# Editing a minibinder against a VRR-NUC domain-containing protein

The target is a VRR-NUC domain-containing protein: MASEAKVQNDILLAVNQAGHRLWRSNAGKIKTNFGQWVKLFPKGFPDTVGYRKGDGKFIAIEVKNESGRLRSEQKQFRDFARTQPILYGVAHSVDEAFQIIEED

The starting minibinder: MTKEEFEEELQEIEDDLNDLFSELGLEYDDDEDFEDEEESFQKAVNIFQGAYHVSQIDDPEKREKALKIGSRVIDLPAAAAQ

Folding the sequences together gives this model.
């Protein structure tokens, strides 16, 4: 069973080689009411985001290894994503990532 | 849309997000170093992440504002053209 990190790396490589753009989600930072800077880690935000070549449609892919499943916070993002004009899905492999990107 | 127009619109969206964070008593900053031409799209992703964060707060008015910000950054066509 390949690790989630390995699956994610394979997906990033293959998708970018195909001409799309896909990156790991970055953390920003916020300053709290108490004056501390903290990294922004939105619960359930997908592991990778980018855009499809040709038309620029936003891509959001949650990466899981073969046995991985969505956590409740990730299901919350999934339900939100279904209301948005984005290409969203859960990918356990490179093939599944392309299925998400090519879906219209 | 030109690269300049894309960057200007992106800055306006970021300003709106910063205003929303300020209304919540928070200050947002992107601390990642970006290189070359992909910096603007990575900024758009960070804006979307920030908007999603605010959309999770139990405040319907702020949530609605955050969702509009997120939608604007998703719909920015020049992001896809770069």
């Amino acid at each position: 069973m390949a690790s989630e990190a390995k699956v994610q790396n394979d997906i990033l490589l293959a998708v970018n080689q195909a001409g799309h753009r896909l990156w790991r989600s970055n953390a920003g930072k916020i300053k709290t009411n108490f004056g501390q800077w903290v990294k922004l880690f939105p619960k359930g935000f997908p592991d990778t985001v980018g855009y499809r070549k040709g038309d620029g449609k936003f891509i959001a892919i949650e990466v899981k290894n073969e046995s991985g499943r969505l956590r409740s916070e990730q299901k919350q993002f999934r339900d939100f994503a279904r209301t948005q004009p984005i290409l969203y899905g859960v990918a356990h492999s490179v093939d599944e990532a392309f299925q998400i990107i090519e879906e219209d | 849309m030109t690269k300049e127009e894309f960057e200007e619109e992106l800055q306006e969206i970021e300003d709106d997000l910063n205003d929303l964070f300020s209304e919540l008593g928070l200050e947002y900053d992107d601390d990642e170093d970006f290189e070359d031409e992909e910096e603007s799209f990575q900024k758009a992703v960070n804006i979307f992440q920030g908007a999603y964060h605010v959309s999770q707060i139990d405040d319907p008015e702020k949530r609605e504002k955050a969702l509009k910000i997120g939608s604007r950054v998703i719909d920015l066509p020049a992001a896809a053209a770069q």

All structures and binding effects described here are predicted by computation, and none has been measured.

## L67I

In the binder's third helix, L67 rests against target F80. What happens when it becomes isoleucine, its isomer?

Computed binding goes up, and this variant becomes the reference, the design that edits are made on and compared with. I67 touches target T83 instead, and its backbone hydrogen-bonds to target Q84. Since size and hydrophobicity hardly change, the benefit probably comes from shape.

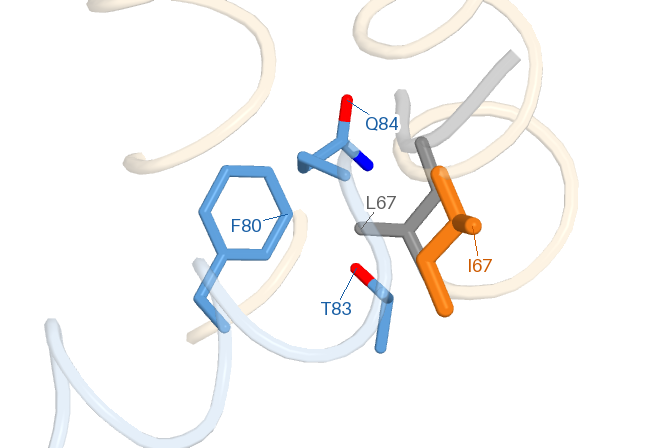
L67I beside target F80, T83 and Q84, with the old side chain gray, the new one orange and target residues blue. Dashes in these pictures mark polar contacts in a single prediction; the text follows the consensus of the predictions, so the two can differ.

## Q42R and Q56D

In the binder's second helix, Q42 hydrogen-bonds to target N26, and Q56 to target Q76. Can arginine and aspartate take over from these glutamines?

The predicted effect is strongly negative, so the reference stays. The variant cannot be placed reliably on the target. Charged groups of different reach may be poor substitutes for neutral amides, though either edit could be responsible.

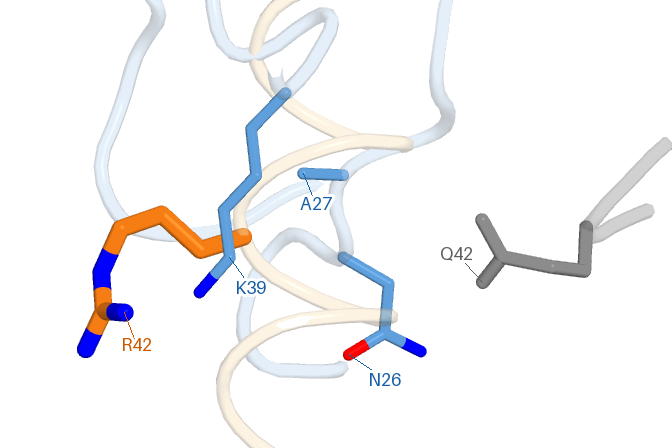
Q42R near target N26, A27 and K39, with the variant overlaid on the reference pose.

## Q49L and H53I

Binder Q49 hydrogen-bonds to the backbone of target N26 and touches target F45, while binder H53, a helical turn away, meets target L40. Would leucine and isoleucine suit these partly hydrophobic surroundings?

The pair scores below the reference and is dropped. Its position on the target is uncertain. Leucine cannot make glutamine's side-chain hydrogen bond, a plausible cost, but the edits are not separated here.

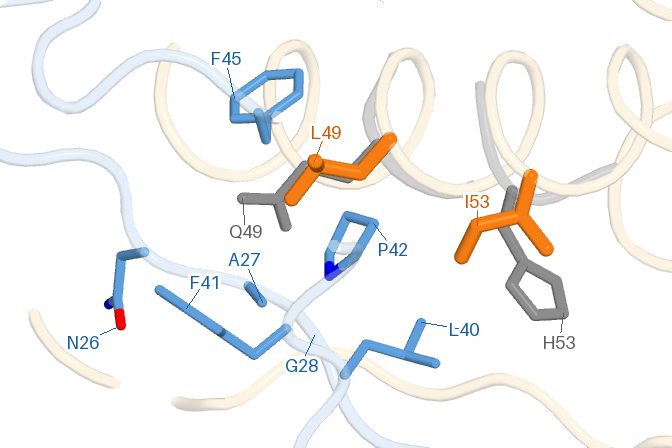
Q49L and H53I among target N26, L40, P42 and F45.

## A51I and H53F

On the binder's second helix, A51 only grazes target F80, and H53 lies against target L40. How do the bulkier isoleucine and phenylalanine fare?

Computed binding falls sharply, and neither edit is kept. No dependable arrangement of the complex emerges, so crowding along the helix is only a guess at the cause.

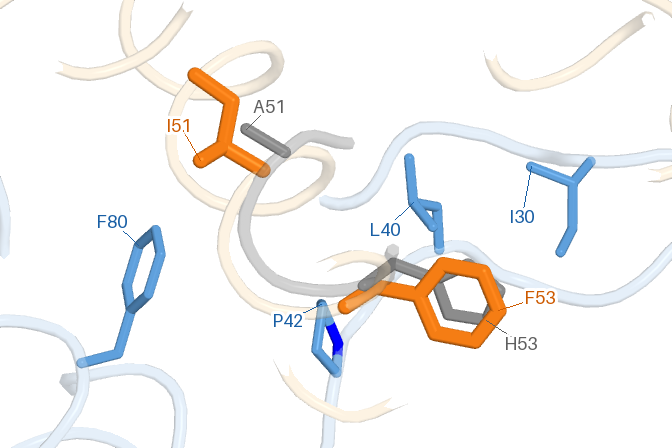
A51I and H53F overlaid on the reference pose, with target I30, L40, P42 and F80.

## F34L and Y52M

Binder loop residue F34 has no lasting target contact. Binder Y52, on the second helix, nestles among target P42, F45, F77 and F80 and hydrogen-bonds to the backbone of target K43 and F77. What follows when leucine and methionine replace these rings?

The variant ranks worse and is set aside. L34 remains unengaged, while M52 keeps target P42, F77 and F80 but loses F45 and the hydrogen bonds. Binder Q42, Q56 and I67 also lose interactions. The missing tyrosine is the likelier cause, although F34L could affect the binder's fold.

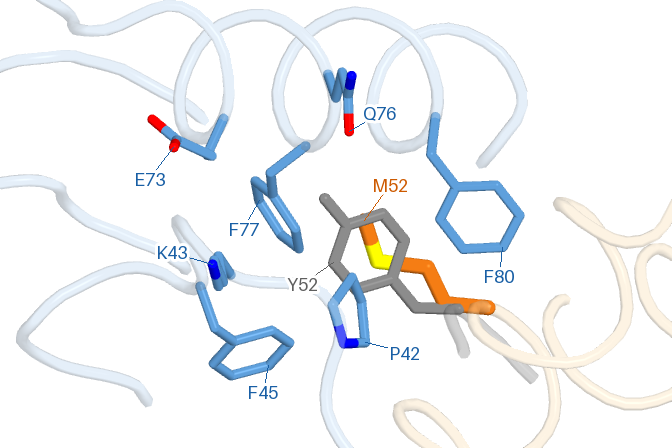
Y52M with target P42, K43, F45, F77 and F80.

## Q56D

Binder Q56 hydrogen-bonds to target Q76. What does aspartate do here without an accompanying edit?

It is predicted to be damaging, and glutamine stays. D56 makes no consistent target contact, perhaps because it is too short, and binder I67 loses target T83. The penalty is smaller than for the earlier pair, suggesting that Q42R adds a cost of its own.

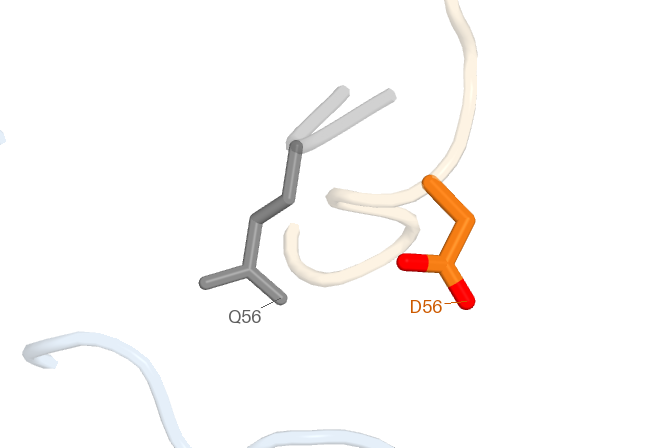
Q56D with the earlier binder overlaid on the new pose and no target residue near enough to draw.

## E38D and F48M

Binder loop residue E38 touches and hydrogen-bonds to target W23. Binder F48, on the second helix, sits among target F45, F77, F80 and Q84. Will a shorter acid and a flexible methionine serve?

Computed binding goes down, leaving the reference in place. The model settles on no trustworthy placement. Aspartate may fall short of the tryptophan, or methionine may fill the aromatic pocket less well than a flat ring.

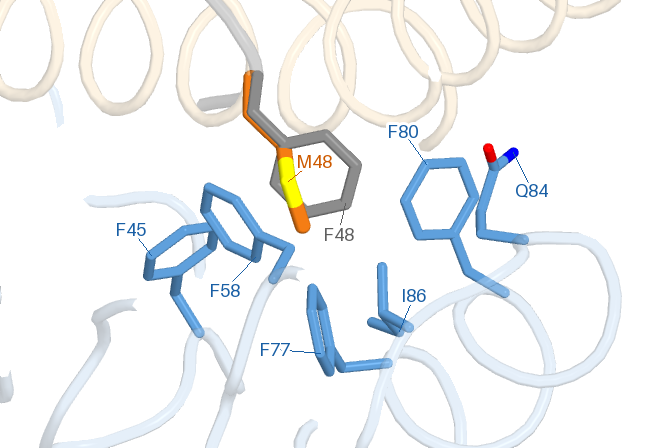
F48M amid target F45, F58, F77, F80, Q84 and I86.

## F21V and D29W

F21 in the binder's first helix contacts target I30, and D29 in its strand contacts target W37. What if the first shrinks to valine and the second grows to tryptophan?

The predicted effect is negative, and both edits are discarded. W29 spreads over target K29, I30 and W37, but V21 disengages, and binder F41, Q42 and Y52 lose interactions. The local gain apparently does not repay the losses elsewhere.

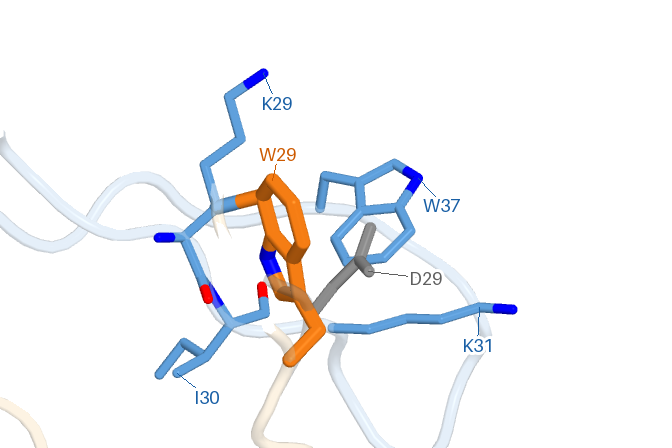
D29W alongside target K29, I30, K31 and W37.

## Y28F and Y52E

Binder strand residue Y28 brushes target K29, I30 and L40, whereas binder Y52 is lodged among target P42, F45, F77 and F80. Can phenylalanine and glutamate, respectively, replace these tyrosines?

This variant scores far below the reference and is not kept. Its bound geometry is unresolved. Putting a charge among hydrophobic rings seems costlier than removing a peripheral hydroxyl, but the pair alone cannot establish that.

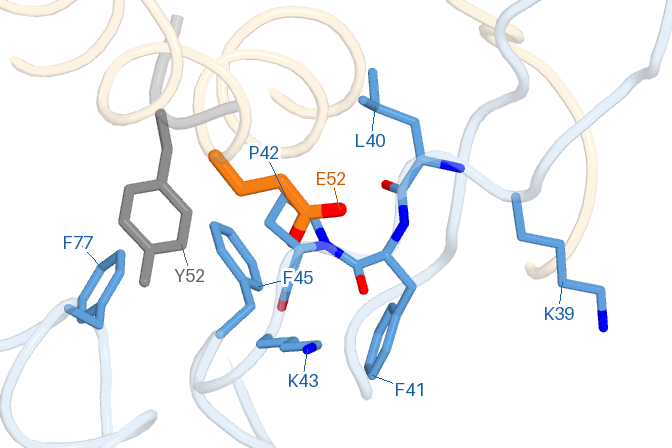
Y52E overlaid on the reference pose, near target P42, K43, F45 and F77.

## G25H and H53I

Binder loop residue G25 lightly contacts target N33, and binder H53 leans on target L40. What comes of histidine in the loop and isoleucine in the helix?

Computed binding rises greatly, making this the new reference. H25 has no stable target partner, while I53 touches target L40 and P42. The binder shifts: its L17 meets target I30, its N18 hydrogen-bonds to the backbone of target K31, and its Y28 reaches target V38. Binder E27 and Q42 lose hydrogen bonds, and binder F41 leaves target V49.

Isoleucine plausibly suits the nonpolar patch, but G25H may help by reshaping the loop. H53I also appears in the lower-ranked pair with Q49L, so it guarantees no gain.

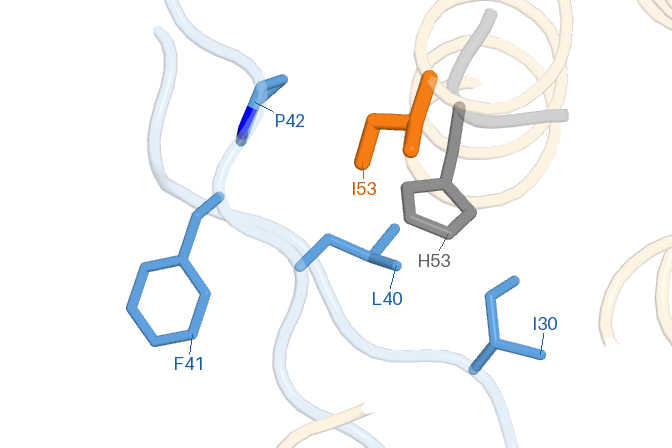
H53I next to target I30, L40, F41 and P42.

## E35R and V45Y

Binder loop residue E35 skims target K29 and W37, and V45 on the binder's second helix presses against target V49 and F58. How does the interface take a charge reversal and a much larger side chain?

The combination is predicted to be severely damaging and is rejected. R35 finds no regular partner. Y45 keeps valine's neighbours, and binder Y52 and S71 even gain interactions, so the contacts do not explain the drop. Crowding by tyrosine or repulsion between arginine and target K29 is possible.

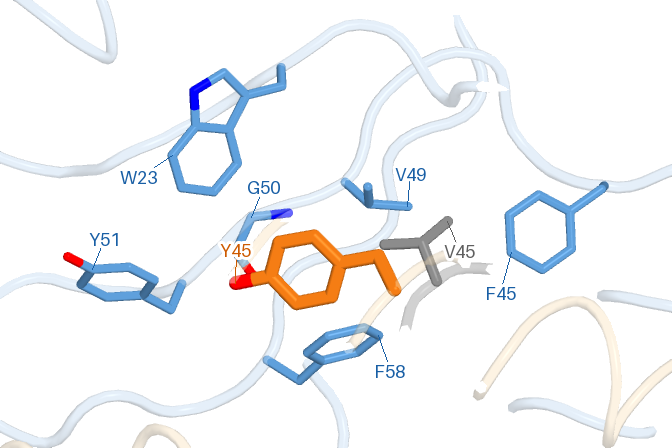
V45Y facing target W23, F45, V49 and F58.

## Y52L and A78S

Binder Y52 now touches target P42, Q76, F77 and F80 and hydrogen-bonds to the target backbone at K43, E73 and F77. Binder loop residue A78 grazes target D55, G56 and K57. Could leucine and serine do their jobs?

The variant ranks far worse, and the reference holds. L52 retains hydrophobic contacts without the hydrogen bonds, and S78 just reaches target D55. The binder moves, regaining some strand contacts but surrendering those recently gained by its L17, N18 and Y28. Tyrosine may help fix its orientation.

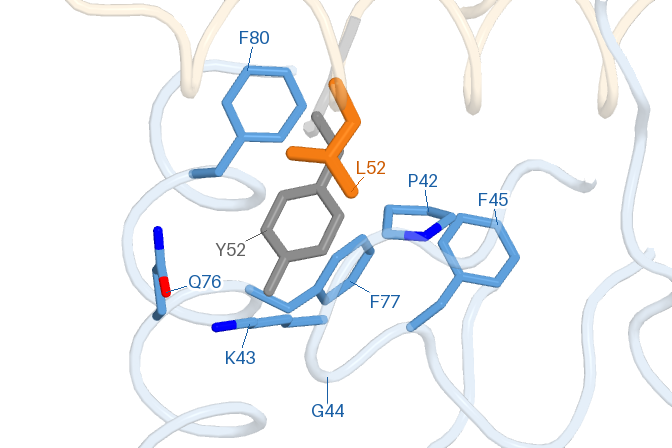
Y52L surrounded by target P42, K43, F45, Q76, F77 and F80.

## E35D and Q82M

Binder E35 has glancing contact with target K29 and W37, as the binder's terminal Q82 does with target Y51 and G54. What difference do aspartate and methionine make?

The edits are predicted to be tolerated, ranking about level with the reference, and are not carried forward. D35 still brushes target K29, and M82 settles against target Y51. An extra contact from a presumably mobile chain end may be worth little.

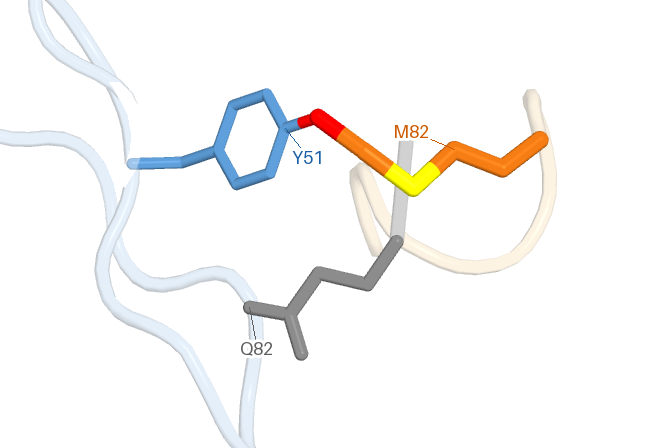
Q82M beside target Y51, with the earlier binder overlaid on the new pose.

## D19E and F48Y

D19 on the binder's first helix scarcely reaches target N33, while binder F48 is enclosed by target F45, F58, F77, F80, Q84 and I86. What results from lengthening the acid and adding a hydroxyl to the ring?

Computed binding drops steeply, so both edits are left behind. E19 has no persistent contact, Y48 loses target Q84 and I86, and binder I67 loses target T83. The largely nonpolar pocket probably accommodates a hydroxyl poorly, though D19E may contribute.

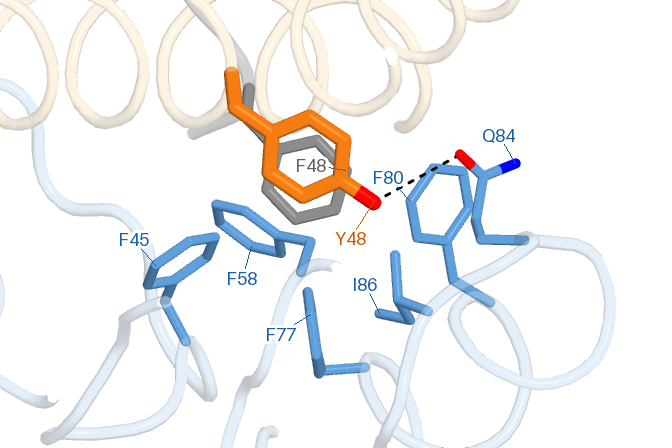
F48Y among target F45, F58, F77, F80, Q84 and I86.

## Y52M

Binder Y52 combines ring contacts with hydrogen bonds to the backbone of target K43, E73 and F77. How does methionine perform as the only edit?

It scores far below the reference, which keeps its tyrosine. M52 touches target P42, F77 and F80 but makes none of those bonds, and a new hydrogen bond from binder S71 to target Q84 does not compensate. Hydrophobic contact alone appears insufficient, consistent with the earlier methionine and leucine variants.

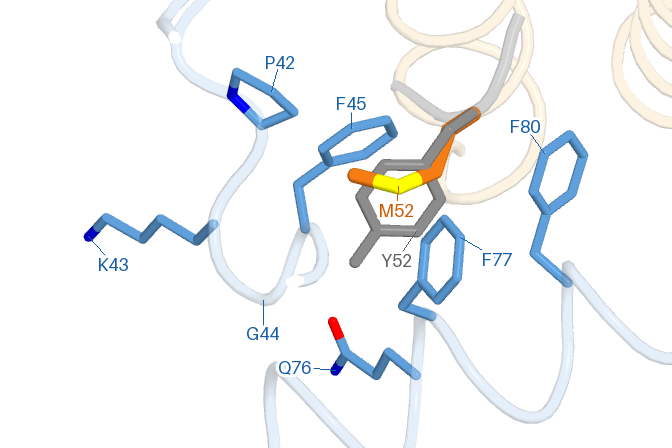
Y52M near target P42, K43, Q76, F77 and F80.

## Y52E

Binder Y52 lays its ring against target P42, F77 and F80 while bonding to the target backbone. Can polar glutamate stand in, with nothing else changed?

The predicted effect is heavily negative, and tyrosine again stays. No reliable complex is obtained. Glutamate lacks the ring, normally cannot donate a side-chain hydrogen bond, and is costly to remove from water, all likely handicaps here.

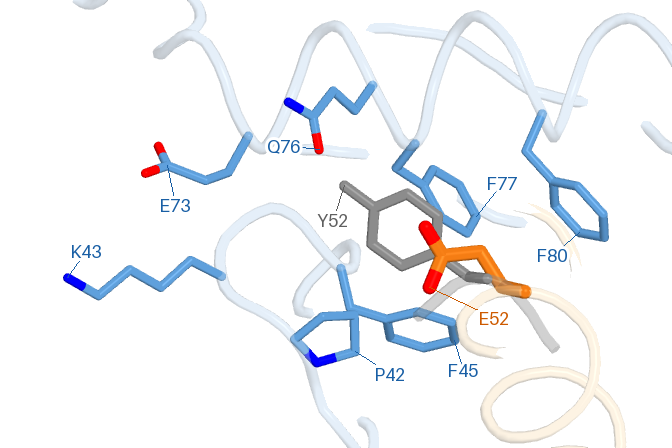
Y52E with target P42, K43, E73, F77 and F80.

## I57T and D75S

Binder loop residue I57 has no sustained target contact, and D75 on the binder's third helix only brushes target P85. What do the small, polar threonine and serine bring?

The pair is predicted to be advantageous and becomes the reference. T57 remains unengaged and S75 still grazes target P85, so the contacts offer no explanation, and neither edit can be credited alone.

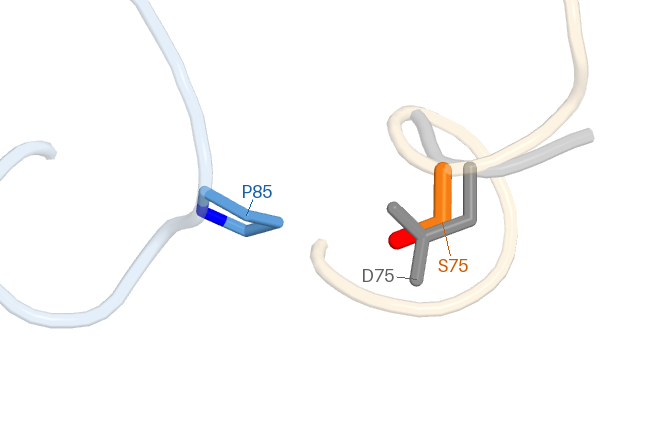
D75S beside target P85.

## What the predictions favor

The best design overall carries G25H, H53I, I57T, L67I and D75S, ranks far better than the start, and has a confidently predicted interface.

Its sequence: MTKEEFEEELQEIEDDLNDLFSELHLEYDDDEDFEDEEESFQKAVNIFQGAYIVSQTDDPEKREKAIKIGSRVISLPAAAAQ

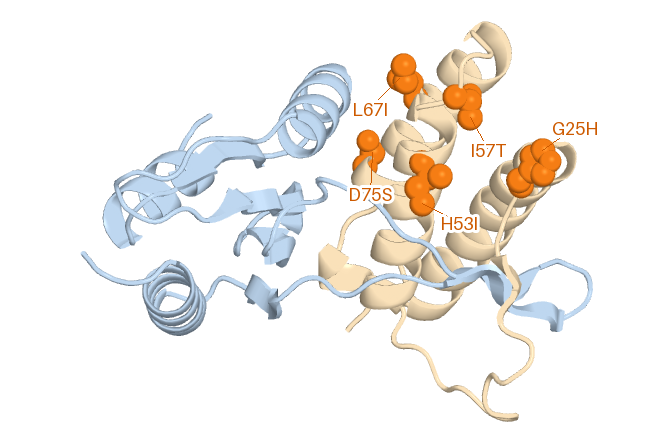
The final complex, with the target pale blue, the binder pale orange and side chains that differ from the start as orange spheres.

The predictions favor a binder whose second helix covers the target's aromatic surface. The clearest requirement is tyrosine at binder position 52, offering a ring to target P42, F77 and F80 along with hydrogen bonds to the target backbone. Paired edits suggest, less firmly, phenylalanine at binder position 48, compact valine at 45, hydrogen-bonding glutamine at 49, and isoleucine at 53 against target L40 and P42.

Around this core, isoleucine is favored over leucine at binder position 67, and glutamine over aspartate at 56. Binder F41 and I74, never edited, add hydrophobic contact around target F58. The binder's first helix covers target I30, and its strand pairs with the backbone of target W37 and K39.

The predictions argue against replacing binder Y52 with a charged or merely hydrophobic residue and, more tentatively, against a hydroxyl at binder position 48 or extra bulk at 45 and 51.